The target was a DUF5640 domain-containing protein: MQERLERDAPLPTEMQGHWVDVDDPSTGLVVSGGEVTYSGQGVDYDYKLIGQADGAVTVSLKVNDESKDDTFQRSNITELVITPDGELHAYNVKFASQFARVSR

The starting binder was this nanobody, numbered sequentially: QVQLQESGGGLVQPGGSLRLSCAASGFDFSNSNMSWVRQAPGEGREWVSSIKADDGRTYYADSVKGRFTIARDNVKNTLYLLMDSLKSDDTAVYYCARYDRSARELSWGQGTQVTVSS

Predicted structure:
Amino acid sequence: MQERLERDAPLPTEMQGHWVDVDDPSTGLVVSGGEVTYSGQGVDYDYKLIGQADGAVTVSLKVNDESKDDTFQRSNITELVITPDGELHAYNVKFASQFARVSR
Amino acid sequence: QVQLQESGGGLVQPGGSLRLSCAASGFDFSNSNMSWVRQAPGEGREWVSSIKADDGRTYYADSVKGRFTIARDNVKNTLYLLMDSLKSDDTAVYYCARYDRSARELSWGQGTQVTVSS
């Protein structure tokens, strides 16, 4: 069962902070409160669904305007996952990436 | 263990139809986003379609939109791809795929061959 929260509500605490793509350190992911920034570009979403699956904490980013949904889901990172091991994975309908927390 | 097994491929004439199935086990299928991808000989993998677990919305590559339909059955843990108006360019091995929450990449099965030939 997923919980719906508006954009200004924070993402789960485990997702907060600065992350880099493990295969491309020039690609970053920043989560600050409810704001998600991927590769320097803010993800312009309206609400999020927070849930759990297979022991992982999940966030799905959504837009209210159904006419924009297809472009939004294809053009942005829209799924974020914290694994039980504490790794951040992020993906959209077309691709997936793993991120490591910036430890410095 | 995550298992994905595709079936339903075959040889079909242009304009024909096929239904692909993917039997899934070893993970929480009902709460997993699922995709179909395909690979033609000598080419990279191409995303075909996805279905979201949370709202059931579906997404299609431009090359298949209007012709293919993705569907899921959460009781049977089975993903489907209904393919209509098939073209020779649709010839490929089709894989069902999920993001593997314990690995860095999609998990997928062994695939099912679809061949569209006159």

All structures and effects on binding are a prediction model's presumably sensible estimates, and none was measured.

The first variant combined N33Y and R98S. Binder Asn33 in CDR1 had hydrogen-bonded to target Glu79 and Tyr91, while Arg98 in CDR3 grazed target Asp54. The variant greatly underperformed the starting template in silico and could not be placed reliably on the target. A tyrosine may have been too bulky for the polar site of Asn33, although R98S could also have contributed.

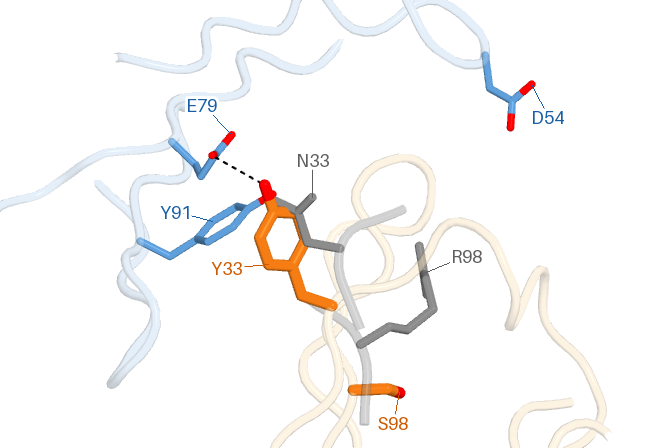
N33Y and R98S, with old side chains in gray, new ones in orange, and target Asp54, Glu79 and Tyr91 in blue. In every panel, a dashed line is a polar contact in that particular model; the discussion ignores those that don't recur across predictions.

D54G and D55Y replaced two CDR2 aspartates that formed salt bridges with target Lys62. Binder Asp54 also lay against target Leu49 and hydrogen-bonded to Ser60. The pair was predicted to be strongly deleterious. No dependable binding mode emerged, perhaps because both charges facing Lys62 were gone.

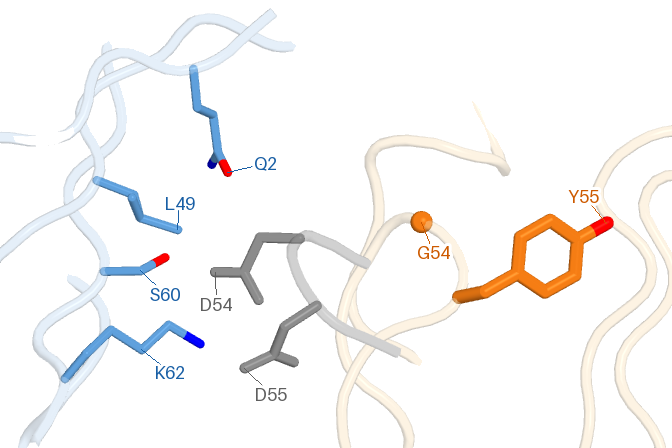
D54G and D55Y overlaid on the template's pose, near target Leu49, Ser60 and Lys62.

D54L and D55Q altered the same aspartates, alongside R101K in CDR3, where the arginine had paired with target Asp54 and touched Val81. In silico, this variant fell far below the template. Its placement was uncertain, but leucine and glutamine presumably could not replace the attraction to target Lys62.

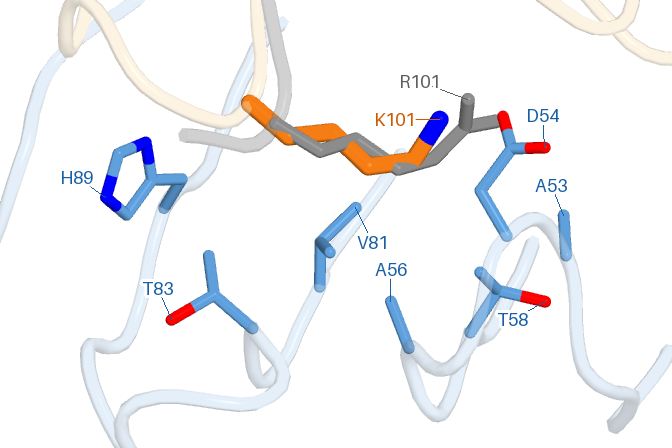
R101K with target Asp54, Ala56 and Val81.

R101K was next paired with A103T, at a CDR3 alanine that only brushed target His89. The predicted effect was severely deleterious, and the complex was poorly defined. Lysine keeps the charge of arginine but has less reach and fewer hydrogen-bond donors, which may have mattered opposite target Asp54.

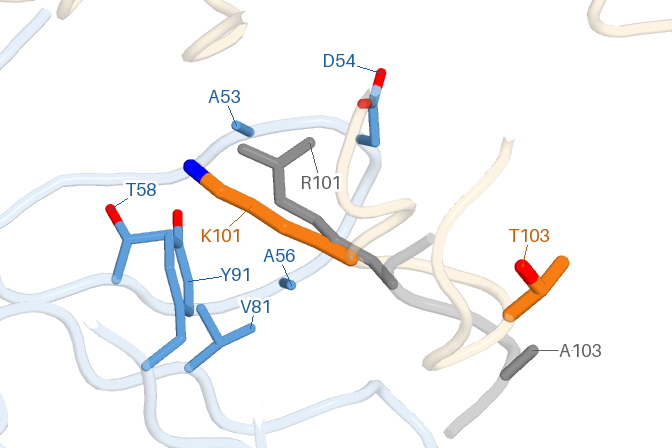
R101K and A103T near target Asp54, Val81 and Tyr91.

D55S removed one partner of target Lys62, and R104E reversed a CDR3 charge that had paired with target Asp23 while resting on Val22 and Gln98. The variant underperformed by a wide margin in silico, with no trustworthy orientation. A glutamate may have been repelled by this acidic part of the target.

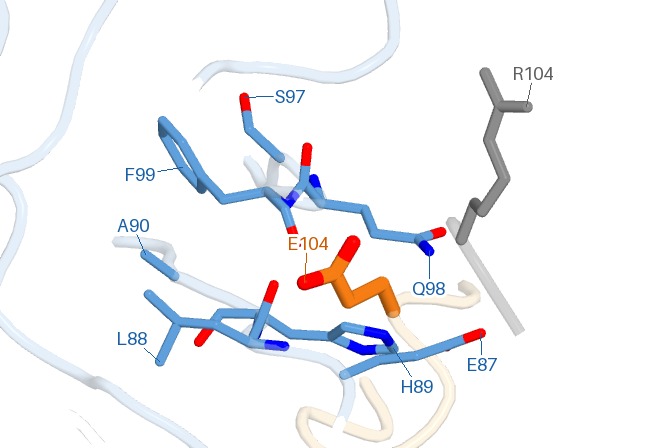
R104E overlaid on the template's pose, near target Glu87, His89 and Gln98.

Another variant joined D55S to S35G, at a CDR1 serine in marginal contact with target Val93. This combination was predicted to be deleterious. Neither new residue held a steady contact, binder Asp54 lost its hydrogen bond to target Ser60, and binder Tyr99 left target Ala96. The missing salt bridge or a looser backbone at Gly35 could have contributed.

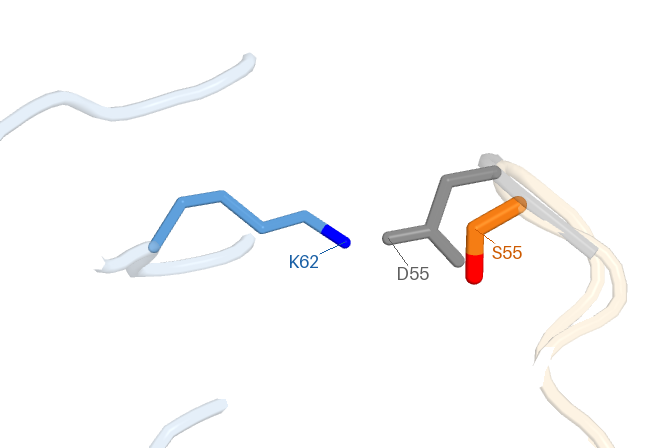
D55S beside target Lys62.

S50I, D54Y and Y59F all fell in CDR2. Ser50 had hydrogen-bonded to the backbone of target Val93, and binder Asp54 had paired with target Lys62. Binder Tyr59 had hydrogen-bonded to target Asp69 while lying against Asp70, Gln73 and Val93. Together the mutations were predicted to be highly deleterious. The binding geometry was unresolved, plausibly because three polar anchors were removed at once.

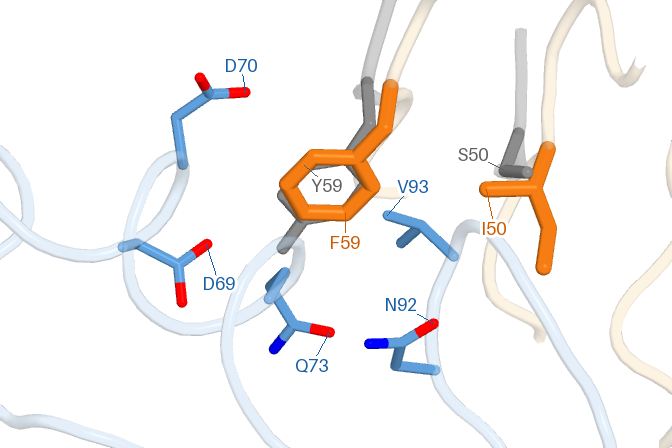
Y59F and S50I with target Asp69, Asp70, Gln73 and Val93.

D28Y changed a CDR1 aspartate that hydrogen-bonded through the backbone to target Asp54 despite their like charges. The accompanying R57Y replaced a CDR2 arginine that bridged target Glu66 and Asp69. This variant badly underperformed in silico and had no credible placement. Losing a positive charge beside the acidic helix was a likely cause.

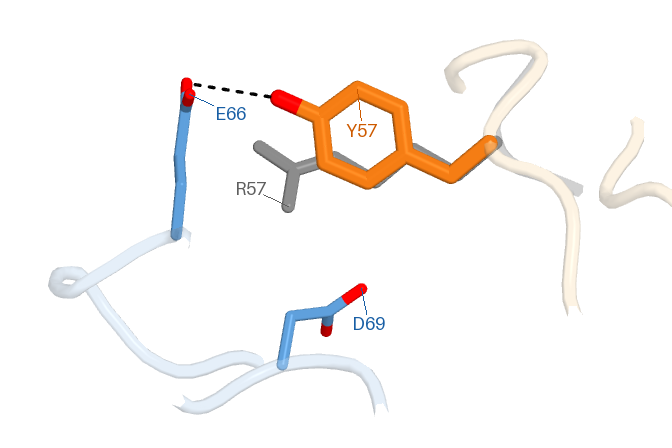
R57Y with target Glu66 and Asp69.

D54S and D55Y again replaced the two binder aspartates facing target Lys62. A large deleterious effect was predicted, with no reliable complex. Serine can still form hydrogen bonds, which suggested that polarity alone was a poor substitute for negative charge in this loop.

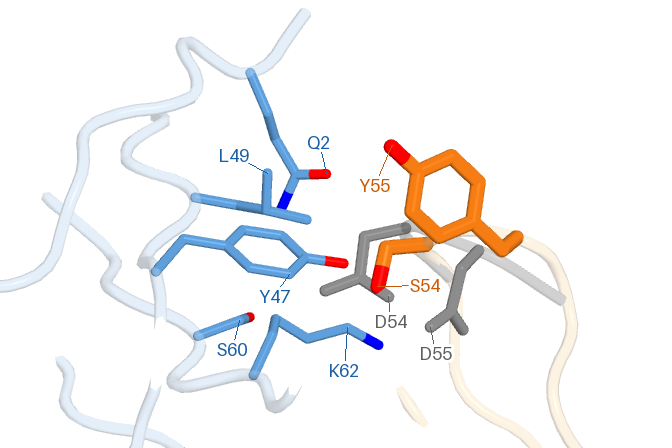
D54S and D55Y near target Leu49, Ser60 and Lys62.

R101K and A103K put lysines in place of the arginine paired with target Asp54 and the alanine near target His89. The template far outperformed this variant in silico. Binder Lys101 lay against target Ala56 and Val81 without forming the salt bridge, and Lys103 found no stable partner. Conserving the charge was apparently insufficient to conserve the interaction.

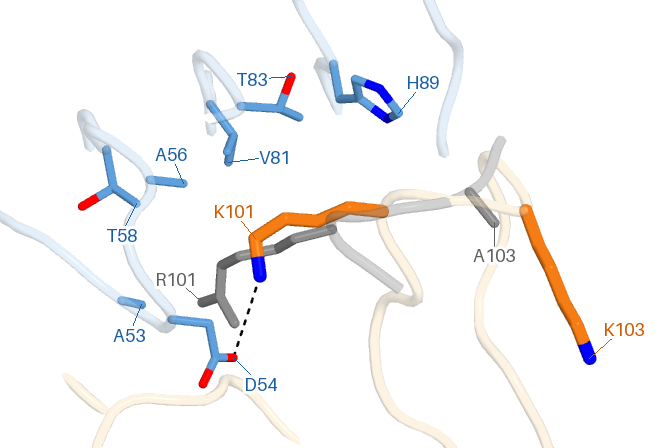
R101K and A103K with target Asp54, Ala56, Val81 and His89.

A103R and E105S, still on the starting template, changed the alanine near target His89 and a CDR3 glutamate with no persistent contact. The pair was predicted to be about neutral and was not retained. Neither new residue engaged the target, which probably explained the tolerance, although binder Lys52 now lay near the like charge of target Lys62.

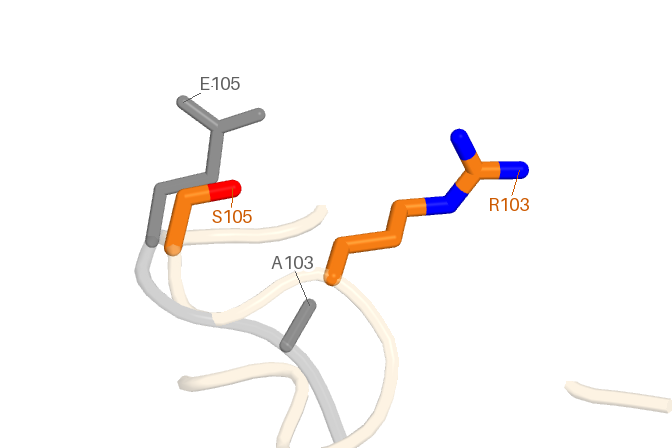
A103R and E105S, with no target residue near enough to be drawn.

N31S in CDR1 and D100Y in CDR3 replaced residues that only skimmed target Ala53 and His89, respectively. This variant outperformed the template in silico and took its place. Ser31 remained peripheral, whereas Tyr100 settled against target Ala56, Val81 and Thr83. Covering this largely nonpolar patch with an aromatic ring probably outweighed the loss of the hydrogen bond between binder Asp54 and target Ser60, though the two mutations were not tested apart.

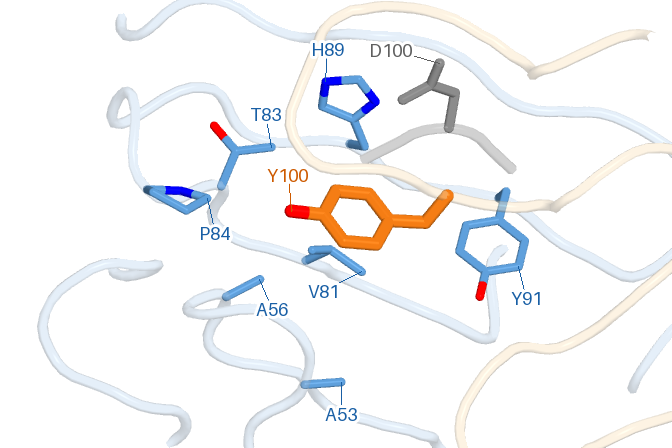
D100Y with target Ala56, Val81, Thr83 and His89.

D28T, D55S and A103S were added to the new template. Binder Asp28 had a backbone hydrogen bond to target Asp54, binder Asp55 paired with target Lys62, and Ala103 had no steady partner. The set was predicted to be beneficial and was carried forward. Thr28 kept the backbone bond and added another hydrogen bond to target Asp54, Ser103 hydrogen-bonded to target Asp85, and Tyr100 gained contact with target His89. Ser55 hardly reached Lys62, and salt bridges from binder Arg57 to target Glu66 and from binder Arg98 to target Asp54 were lost. The new bonds and relief of repulsion at position 28 may have more than compensated.

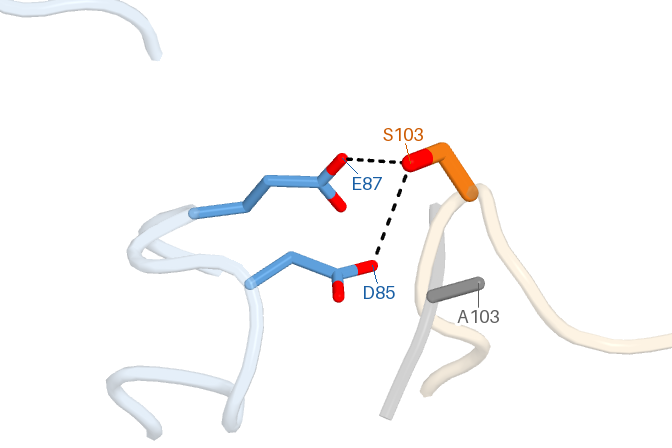
A103S with target Asp85 and Glu87.

Y99E and R104K followed in CDR3. In this template, Tyr99 rested on target Tyr91 and Val93 and hydrogen-bonded to the Val93 backbone, while Arg104 just reached target Asp85. The variant outperformed its parent in silico and became the template. Glu99 retained contact with Tyr91, and Lys104 formed a salt bridge with Asp85, which lost its hydrogen bonds to binder Ser103. The new ion pair was a plausible source of the gain, but its effect was not separated from that of Y99E.

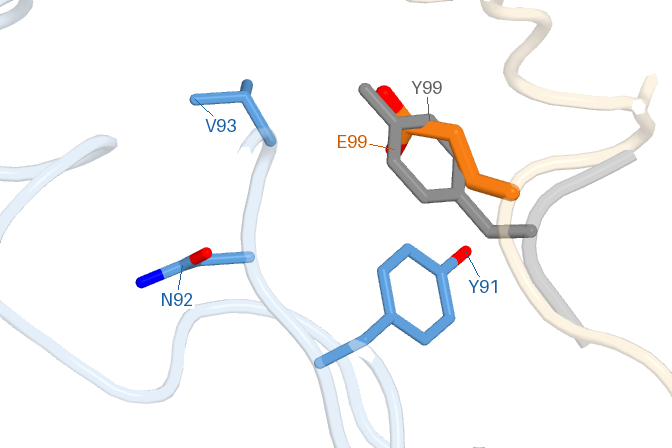
Y99E with target Tyr91, Asn92 and Val93.

D54F and Y59W enlarged two CDR2 residues, the aspartate contacting target Leu49 and Lys62 and the tyrosine nestled among target Asp69, Asp70, Gln73 and Val93. The prediction was strongly deleterious, and no convincing arrangement was found. With Asp55 already gone, D54F removed the remaining salt bridge to Lys62, and tryptophan may have fitted the tyrosine's site poorly.

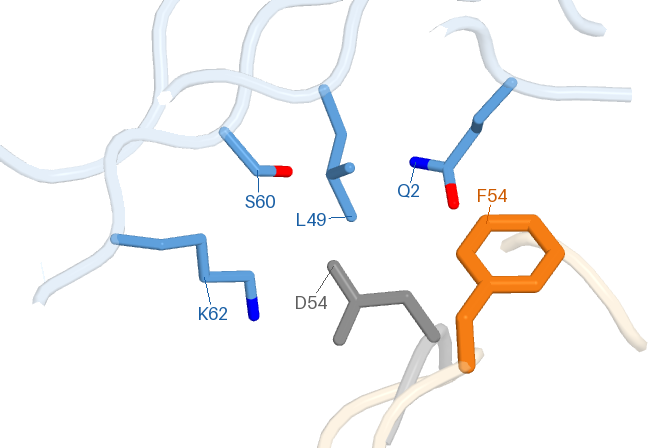
D54F overlaid on the template's pose, near target Leu49, Ser60 and Lys62.

S50F, R57Y and Y59L replaced the serine bonded to target Val93 and the arginine and tyrosine that both held target Asp69. This variant heavily underperformed the template in silico. Its position was unreliable, so crowding at Val93 and loss of the polar contacts to Asp69 remained only possible explanations.

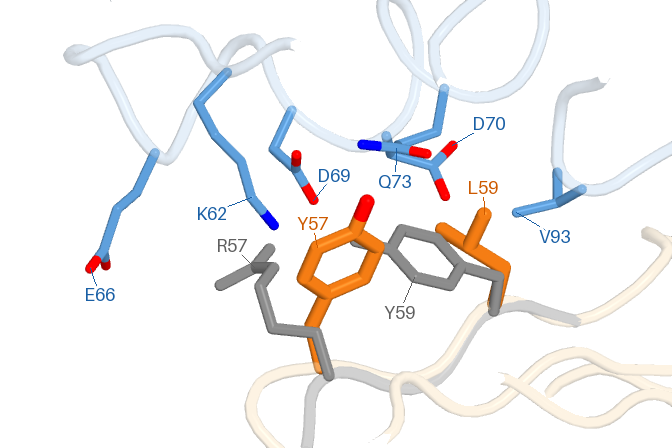
Y59L and R57Y overlaid on the template's pose, near target Glu66, Asp69, Gln73 and Val93.

The best design carried D28T, N31S, D55S, Y99E, D100Y, A103S and R104K. It far outperformed the starting nanobody in silico and had a confidently predicted interface. Its sequence was: QVQLQESGGGLVQPGGSLRLSCAASGFTFSSSNMSWVRQAPGEGREWVSSIKADSGRTYYADSVKGRFTIARDNVKNTLYLLMDSLKSDDTAVYYCAREYRSSKELSWGQGTQVTVSS

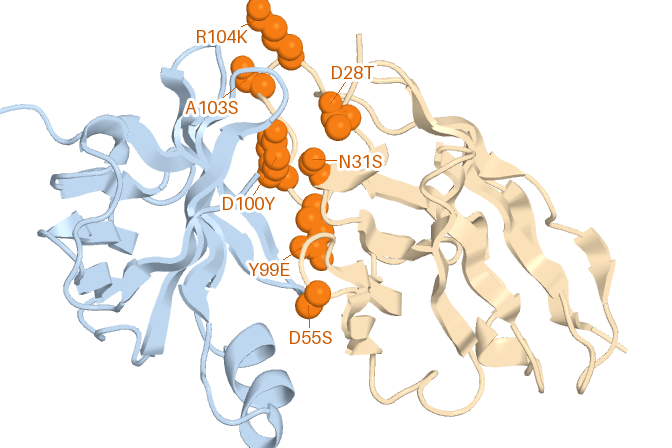
The final complex, with the target in pale blue, the binder in pale orange and the mutated side chains as orange spheres.

Overall, the predictions favored a binder that preserved its polar CDR2 contacts: a small hydroxyl residue at 50 for target Val93, an acid at 54 for target Lys62, and Arg57 and Tyr59 for target Asp69. Binder Asn33 and Lys52 served target Glu79, and framework Trp47 covered target Arg74, Val93 and Lys94, although positions 47 and 52 were never varied. Gains accompanied a neutral hydrogen-bonding residue at 28 opposite target Asp54 and an aromatic at 100, which finally lay on target Val81, His89 and Tyr91. They also accompanied Ser103 and Lys104, which ended up engaging target Glu87 and Asp85, respectively. Position 55 could give up its charge, and position 99 accepted glutamate.

The predictions disfavored variants with bulky residues at 33 or 50, replacements of binder Asp54, Arg57 or Tyr59, or an acid at 104. Lysine at 101 also appeared only in poor variants, even though Arg101 was not among the final contacts. Because every variant carried several mutations, these preferences for individual positions remained inferences.